# Designing an antibody against a rhodanese-like protein

How does an antibody grip a surface that mixes charged side chains, oily patches and exposed backbone? That is the problem posed by this site on a rhodanese-like domain-containing protein from a Gammaproteobacteria bacterium. Its helices and loops set lysines and arginines among tyrosines, leucine and proline, and any polar group that a binder buries needs a partner to replace the water it loses.

The target sequence: MKYLLRNLLLIFGLIFSNHSLAEGSGKYLSPETVEGTESISLEQAKKMYAEGVTFIDVRSPRQYKKRHIAGAVHLYIKDAFTEQNLSKLGPKETALVIYCNGAHCSLSYKAAEKAVAWGYTNIKYYRDGFRAWRLDGNPLEYVMPK

The starting antibody, as heavy-chain and light-chain variable domains: VH: QVQLVQSGAEVKKPGSSVKVSCKASGYTFSLYNIHWVRQAPGQGLEWMGWIFAGRGMTQYNEKFKGRVTITADKSTSTAYMELSSLRSEDTAVYYCARLSTRENYWGQGTTVTVSS VL: DIQMTQSPSSLSASVGDRVTITCKASQNVFYDAAWYQQKPGKAPKSLISSASTLQSGVPSRFSGSGSGTDFTLTISSLQPEDFATYFCQQSLSPPFTFGQGTKVEIK

All structures and mutation effects here come from computational predictions, not measurements. Residues are numbered sequentially along each chain. Each step mutates the current lead, meaning the best design so far.

1. Would you expect heavy-chain Y32R to destabilise the complex? Yes, the complex is likely much less stable. Heavy-chain Tyr32 only grazes the target's Lys46, and the arginine variant has no reliable pose. A positive charge near that lysine may be unwelcome, or the ring may support its own loop.

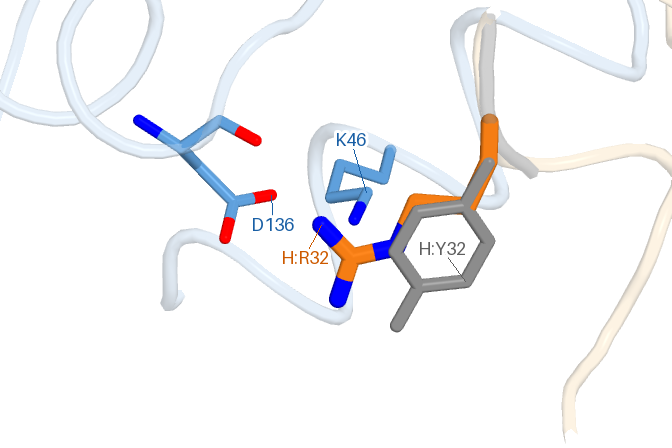
Heavy-chain Y32R overlaid on the earlier pose, with the old side chain in gray, the new in orange, and target Lys46 and Asp136 in blue. These views use one predicted model apiece and draw its polar contacts as dashes; the text follows the consensus of the predictions, so the two can differ.

2. Does heavy-chain N33Y undermine what the current lead does well? Yes, it is predicted to undermine it badly. Heavy-chain Asn33 hydrogen-bonds to the backbone of target Gly137 and rests against Pro139. With tyrosine, the antibody cannot be placed with confidence, perhaps because the ring is too bulky to sit so near this target loop.

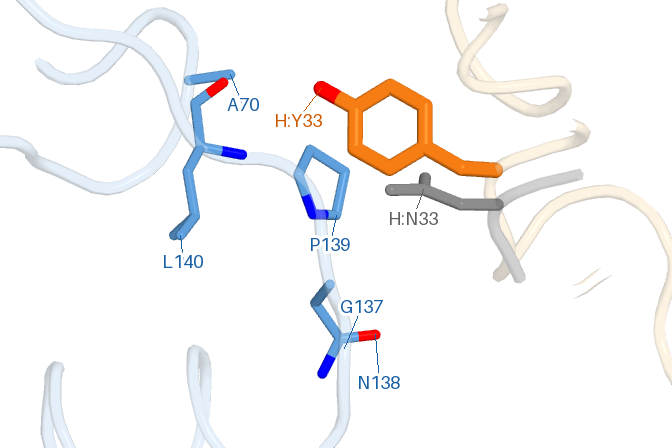
Heavy-chain N33Y beside target Gly137, Asn138 and Pro139.

3. Can you tell whether light-chain L92F compromises binding? Yes, predicted binding is weaker. Light-chain Leu92 brushes the target's Lys66, Arg67 and Tyr142, whereas phenylalanine packs against the first two and hydrogen-bonds to Tyr142 through its backbone. However, heavy-chain Gln59 and light-chain Ser93 lose contact with that tyrosine, and heavy-chain Leu31 leaves target Lys47. Together, these losses may outweigh the local gain.

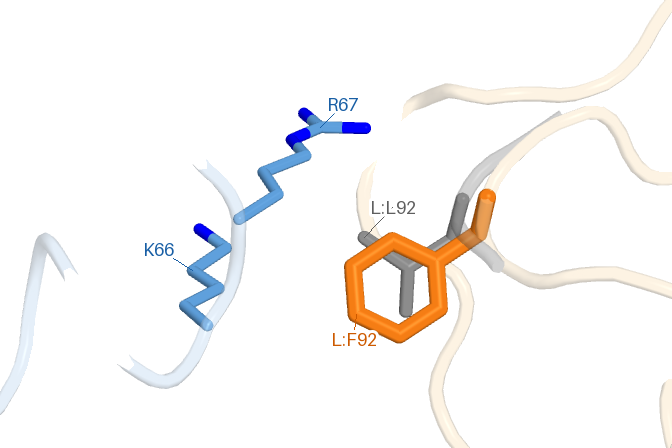
Light-chain L92F with target Lys66 and Arg67.

4. Would you expect heavy-chain L31Q+F52L to destabilise the complex? Yes, the predicted loss of stability is large. In the current lead, heavy-chain Leu31 lies against target Lys46 and Lys47, while heavy-chain Phe52 spans target Tyr49, Ala50 and Pro139. The variant yields no trustworthy pose. Both mutations remove nonpolar surface, but their effects cannot be separated.

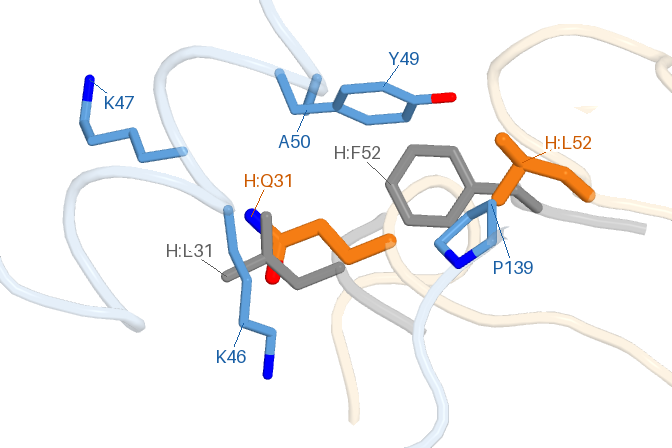
Heavy-chain L31Q+F52L among target Lys46, Lys47, Tyr49, Ala50 and Pro139.

5. Does heavy-chain R55Q undercut the current lead? Yes, severely, according to the prediction. Heavy-chain Arg55 hydrogen-bonds to the backbone of target Tyr49 and leans on Tyr49 and Ala50. Glutamine leaves the pose uncertain. It can also donate hydrogen bonds, but it is shorter and neutral, which suggests that reach or charge matters here.

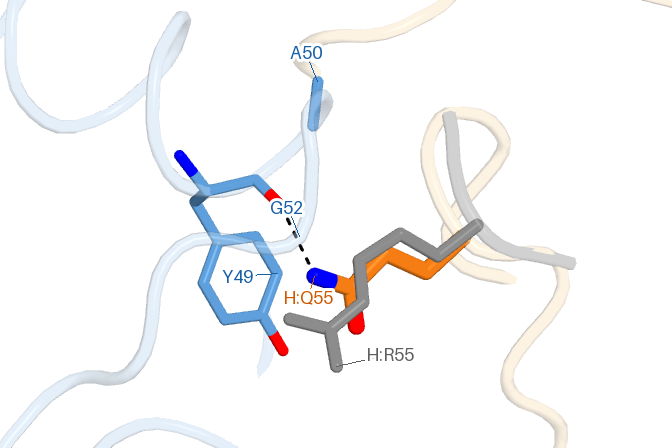
Heavy-chain R55Q near target Tyr49, Ala50 and Gly52.

6. Does light-chain D32P compromise binding? Yes, modelled binding falls sharply. Light-chain Asp32 forms salt bridges with the target's Arg67 and Arg134, and no dependable pose emerges with proline. The loss of the negative charge is a likely cause, though proline may also distort the loop.

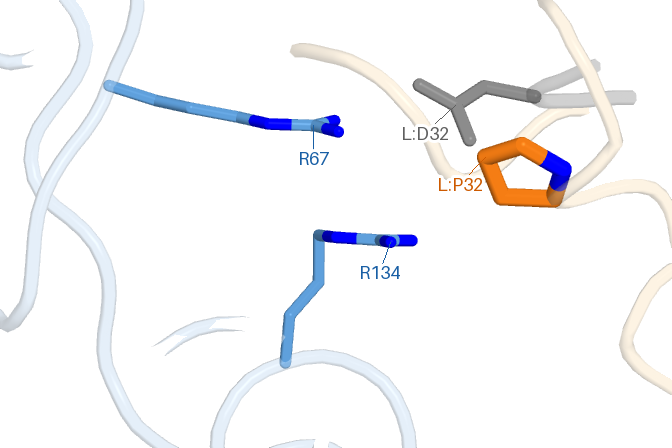
Light-chain D32P opposite target Arg67 and Arg134.

7. Would you expect heavy-chain T101H to destabilise the complex? No, the complex is likely stabilised, and this variant becomes the current lead. Heavy-chain Thr101 packs against target Leu135 and hydrogen-bonds to its backbone through both main chain and side chain. Histidine keeps the packing and the main-chain bond but gives up the side-chain bond. Its ring may cover the leucine better, although the contacts alone do not explain the gain.

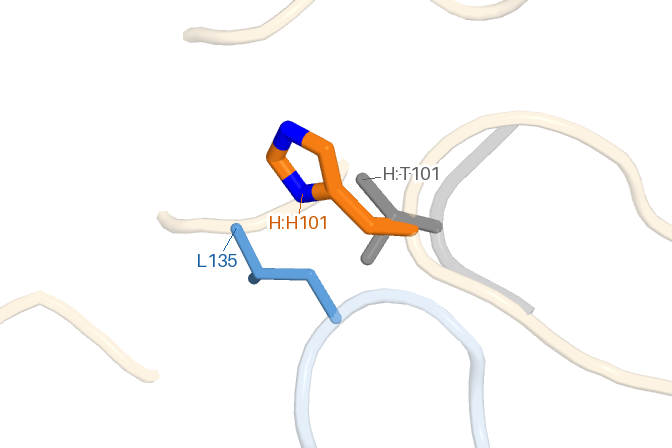
Heavy-chain T101H next to target Leu135.

8. Does heavy-chain L31D+R55M undermine the current lead's strengths? Yes, the prediction is far worse, with no convincing pose. Aspartate might seem a good match for target Lys46 and Lys47, but it replaces a leucine that packs against them. Methionine, meanwhile, cannot reproduce arginine's hydrogen bond to the backbone of target Tyr49. Since replacing heavy-chain Arg55 alone is costly in step 5, the aspartate's own effect remains unknown.

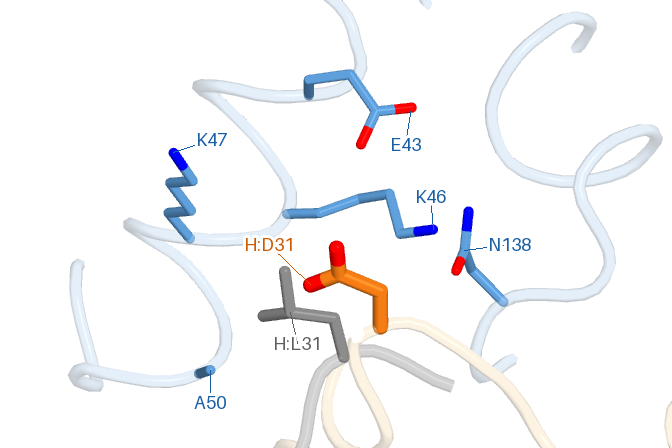
Heavy-chain L31D overlaid on the earlier pose, near target Glu43, Lys46 and Lys47.

9. Can you tell whether heavy-chain L31F + light-chain D32L compromises binding? Yes, binding is expected to suffer greatly. Phenylalanine keeps a nonpolar group where heavy-chain Leu31 meets the target's lysines, but the new light-chain leucine cannot form salt bridges with target Arg67 and Arg134. The pose is unresolved. The missing charge is the natural suspect, though this pair does not isolate it.

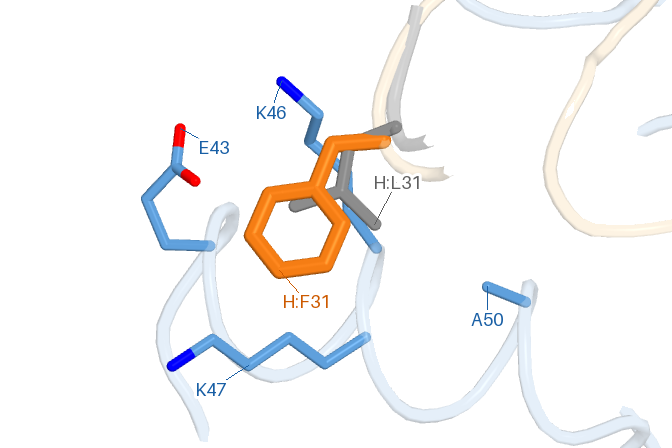
Heavy-chain L31F with target Lys46, Lys47 and Ala50.

10. Would you expect heavy-chain F52Y to destabilise the complex? No, it likely stabilises it, and the mutation joins the current lead. Tyrosine keeps the ring's contacts with target Tyr49 and Pro139 but releases Ala50. Heavy-chain Arg55 also leaves that alanine, gaining contact with target Gly52 and a hydrogen bond to the backbone of Val53. This rearrangement may explain the improvement, which comes even though heavy-chain Asn33 loses its bond to target Gly137.

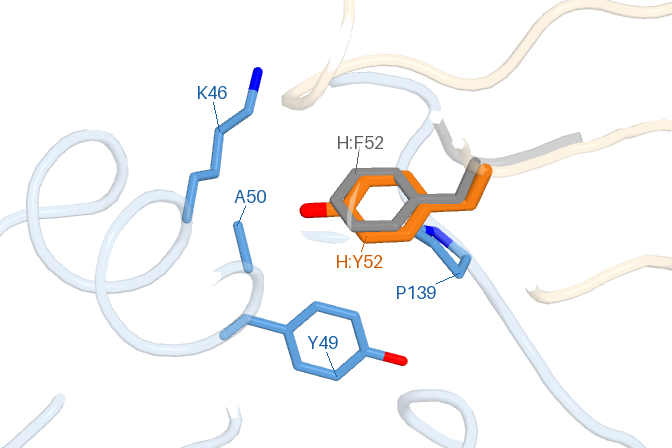
Heavy-chain F52Y among target Tyr49, Ala50 and Pro139.

11. Does heavy-chain R55L undermine what the current lead already does? Yes, the computed setback is large. Leucine still touches target Tyr49, but it loses arginine's contact with Gly52 and its hydrogen bonds to the backbone of Tyr49 and Val53. Light-chain Phe96 picks up contact with target Tyr142, yet nonpolar packing appears to be a poor substitute for those bonds.

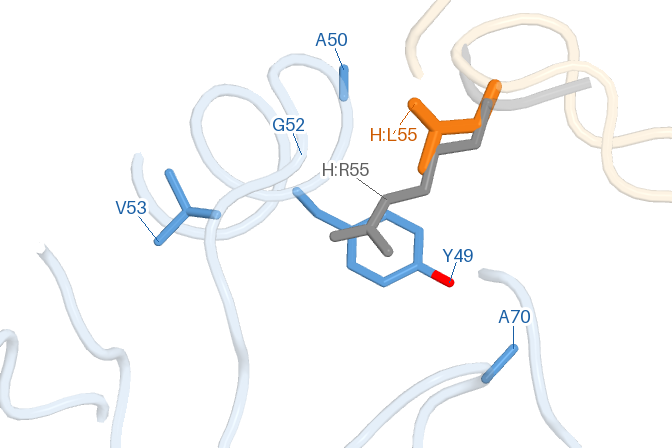
Heavy-chain R55L beside target Tyr49, Gly52 and Val53.

12. Is binding compromised by heavy-chain R55V + light-chain D32A? Yes, predicted binding is far weaker, and no credible pose is found. Valine cannot make arginine's bonds to the backbone of target Tyr49 and Val53, and alanine offers no charge to target Arg67 and Arg134. Either loss could plausibly account for the result.

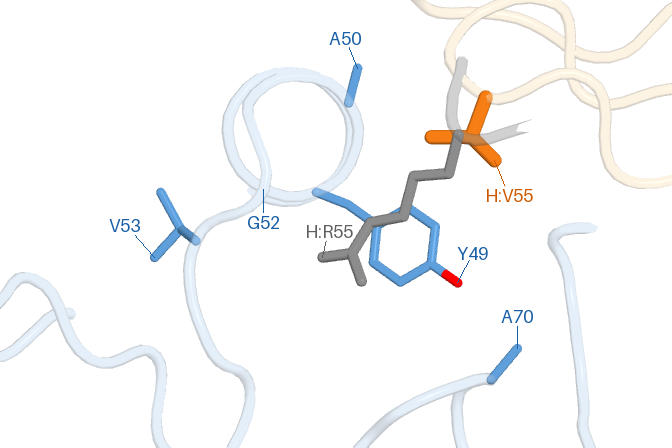
Heavy-chain R55V near target Tyr49, Gly52 and Val53.

13. Would you expect heavy-chain Y52W to destabilise the complex? Yes, the complex is likely destabilised by a wide margin. Tryptophan keeps contact with target Tyr49 and Pro139, adds Lys46 and Ala50, and hydrogen-bonds to Asn138. But heavy-chain Arg55 returns to target Ala50, abandoning Gly52 and Val53, while heavy-chain Asn33 trades its packing against target Pro139 for its old bond to Gly137. The larger ring seems to win contacts at its neighbours' expense.

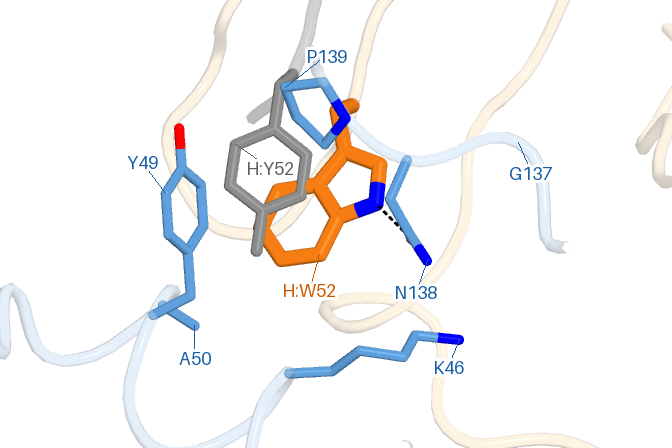
Heavy-chain Y52W with target Lys46, Tyr49, Asn138 and Pro139.

14. Does heavy-chain R102Y + light-chain L92Y undermine the current lead? No, it is predicted to build on it, and both mutations are kept. Heavy-chain Arg102 has no lasting contact with the target, whereas tyrosine settles against its Leu135 and Asp136. Light-chain Tyr92 packs against target Lys66 and Arg67, which leucine only skims, while light-chain Ser93 loses contact with target Tyr142. The added packing probably helps, but neither mutation can take the credit alone, especially as a similar light-chain ring fares worse in step 3.

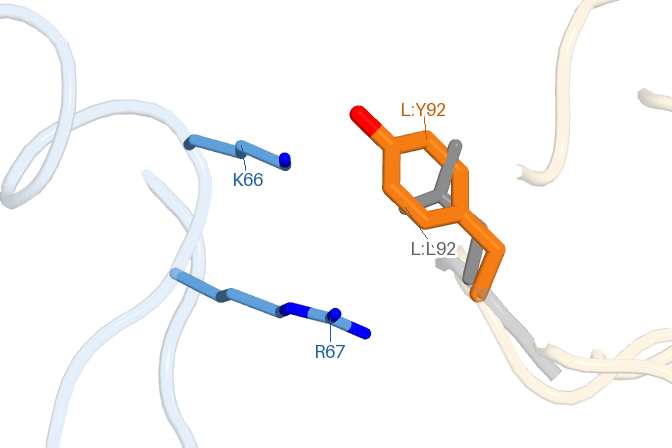
Light-chain L92Y beside target Lys66 and Arg67.

15. Can you tell whether heavy-chain R55Y+Y102D compromises binding? Yes, computed binding drops steeply, and the pose becomes unreliable. The first mutation removes the arginine that bonds to the backbone of target Tyr49 and Val53. The second removes the ring lying against target Leu135 and Asp136, and introduces a charge that Asp136 may repel. Both could contribute.

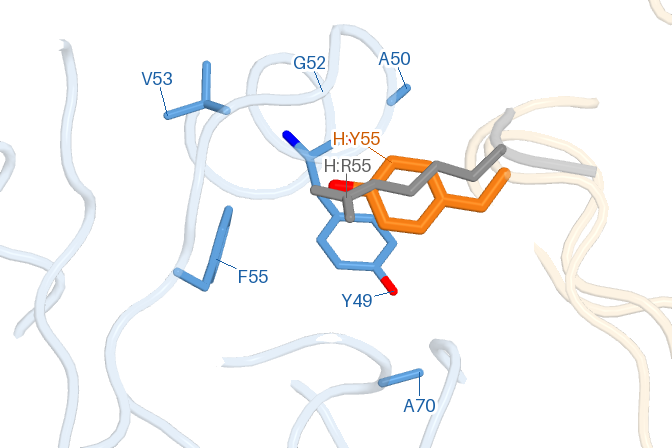
Heavy-chain R55Y overlaid on the earlier pose, near target Tyr49, Gly52 and Val53.

The best design overall comes from step 14. It carries heavy-chain F52Y+T101H+R102Y and light-chain L92Y, has a confidently modelled interface, and is predicted to be far better than the starting antibody.

Its sequences: VH: QVQLVQSGAEVKKPGSSVKVSCKASGYTFSLYNIHWVRQAPGQGLEWMGWIYAGRGMTQYNEKFKGRVTITADKSTSTAYMELSSLRSEDTAVYYCARLSHYENYWGQGTTVTVSS VL: DIQMTQSPSSLSASVGDRVTITCKASQNVFYDAAWYQQKPGKAPKSLISSASTLQSGVPSRFSGSGSGTDFTLTISSLQPEDFATYFCQQSYSPPFTFGQGTKVEIK

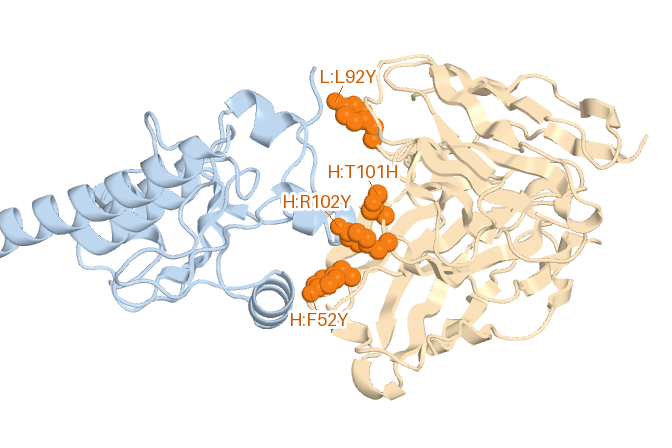
The final complex, with the target in pale blue, the antibody in pale orange and the mutated side chains as orange spheres.

What does this target want from a binder? The predictions favor polar anchors: arginine at heavy-chain 55 to reach the backbone of target Tyr49 and Val53, and aspartate at light-chain 32 to pair with target Arg67 and Arg134. Around these they favor well-fitted rings, with tyrosine at heavy-chain 52 against target Tyr49 and Pro139, and histidine at heavy-chain 101 against target Leu135. Tyrosines at heavy-chain 102 and light-chain 92 extend the packing, though they are supported only as a pair.

The predictions argue against replacing either anchor, and against phenylalanine alone at light-chain 92. In the heavy chain, they disfavor arginine at 32, tyrosine at 33 and tryptophan at 52, and keeping Leu31 is the cautious choice because it is never tested alone. Above all, they favor side chains that add contact while leaving the polar anchors fully engaged.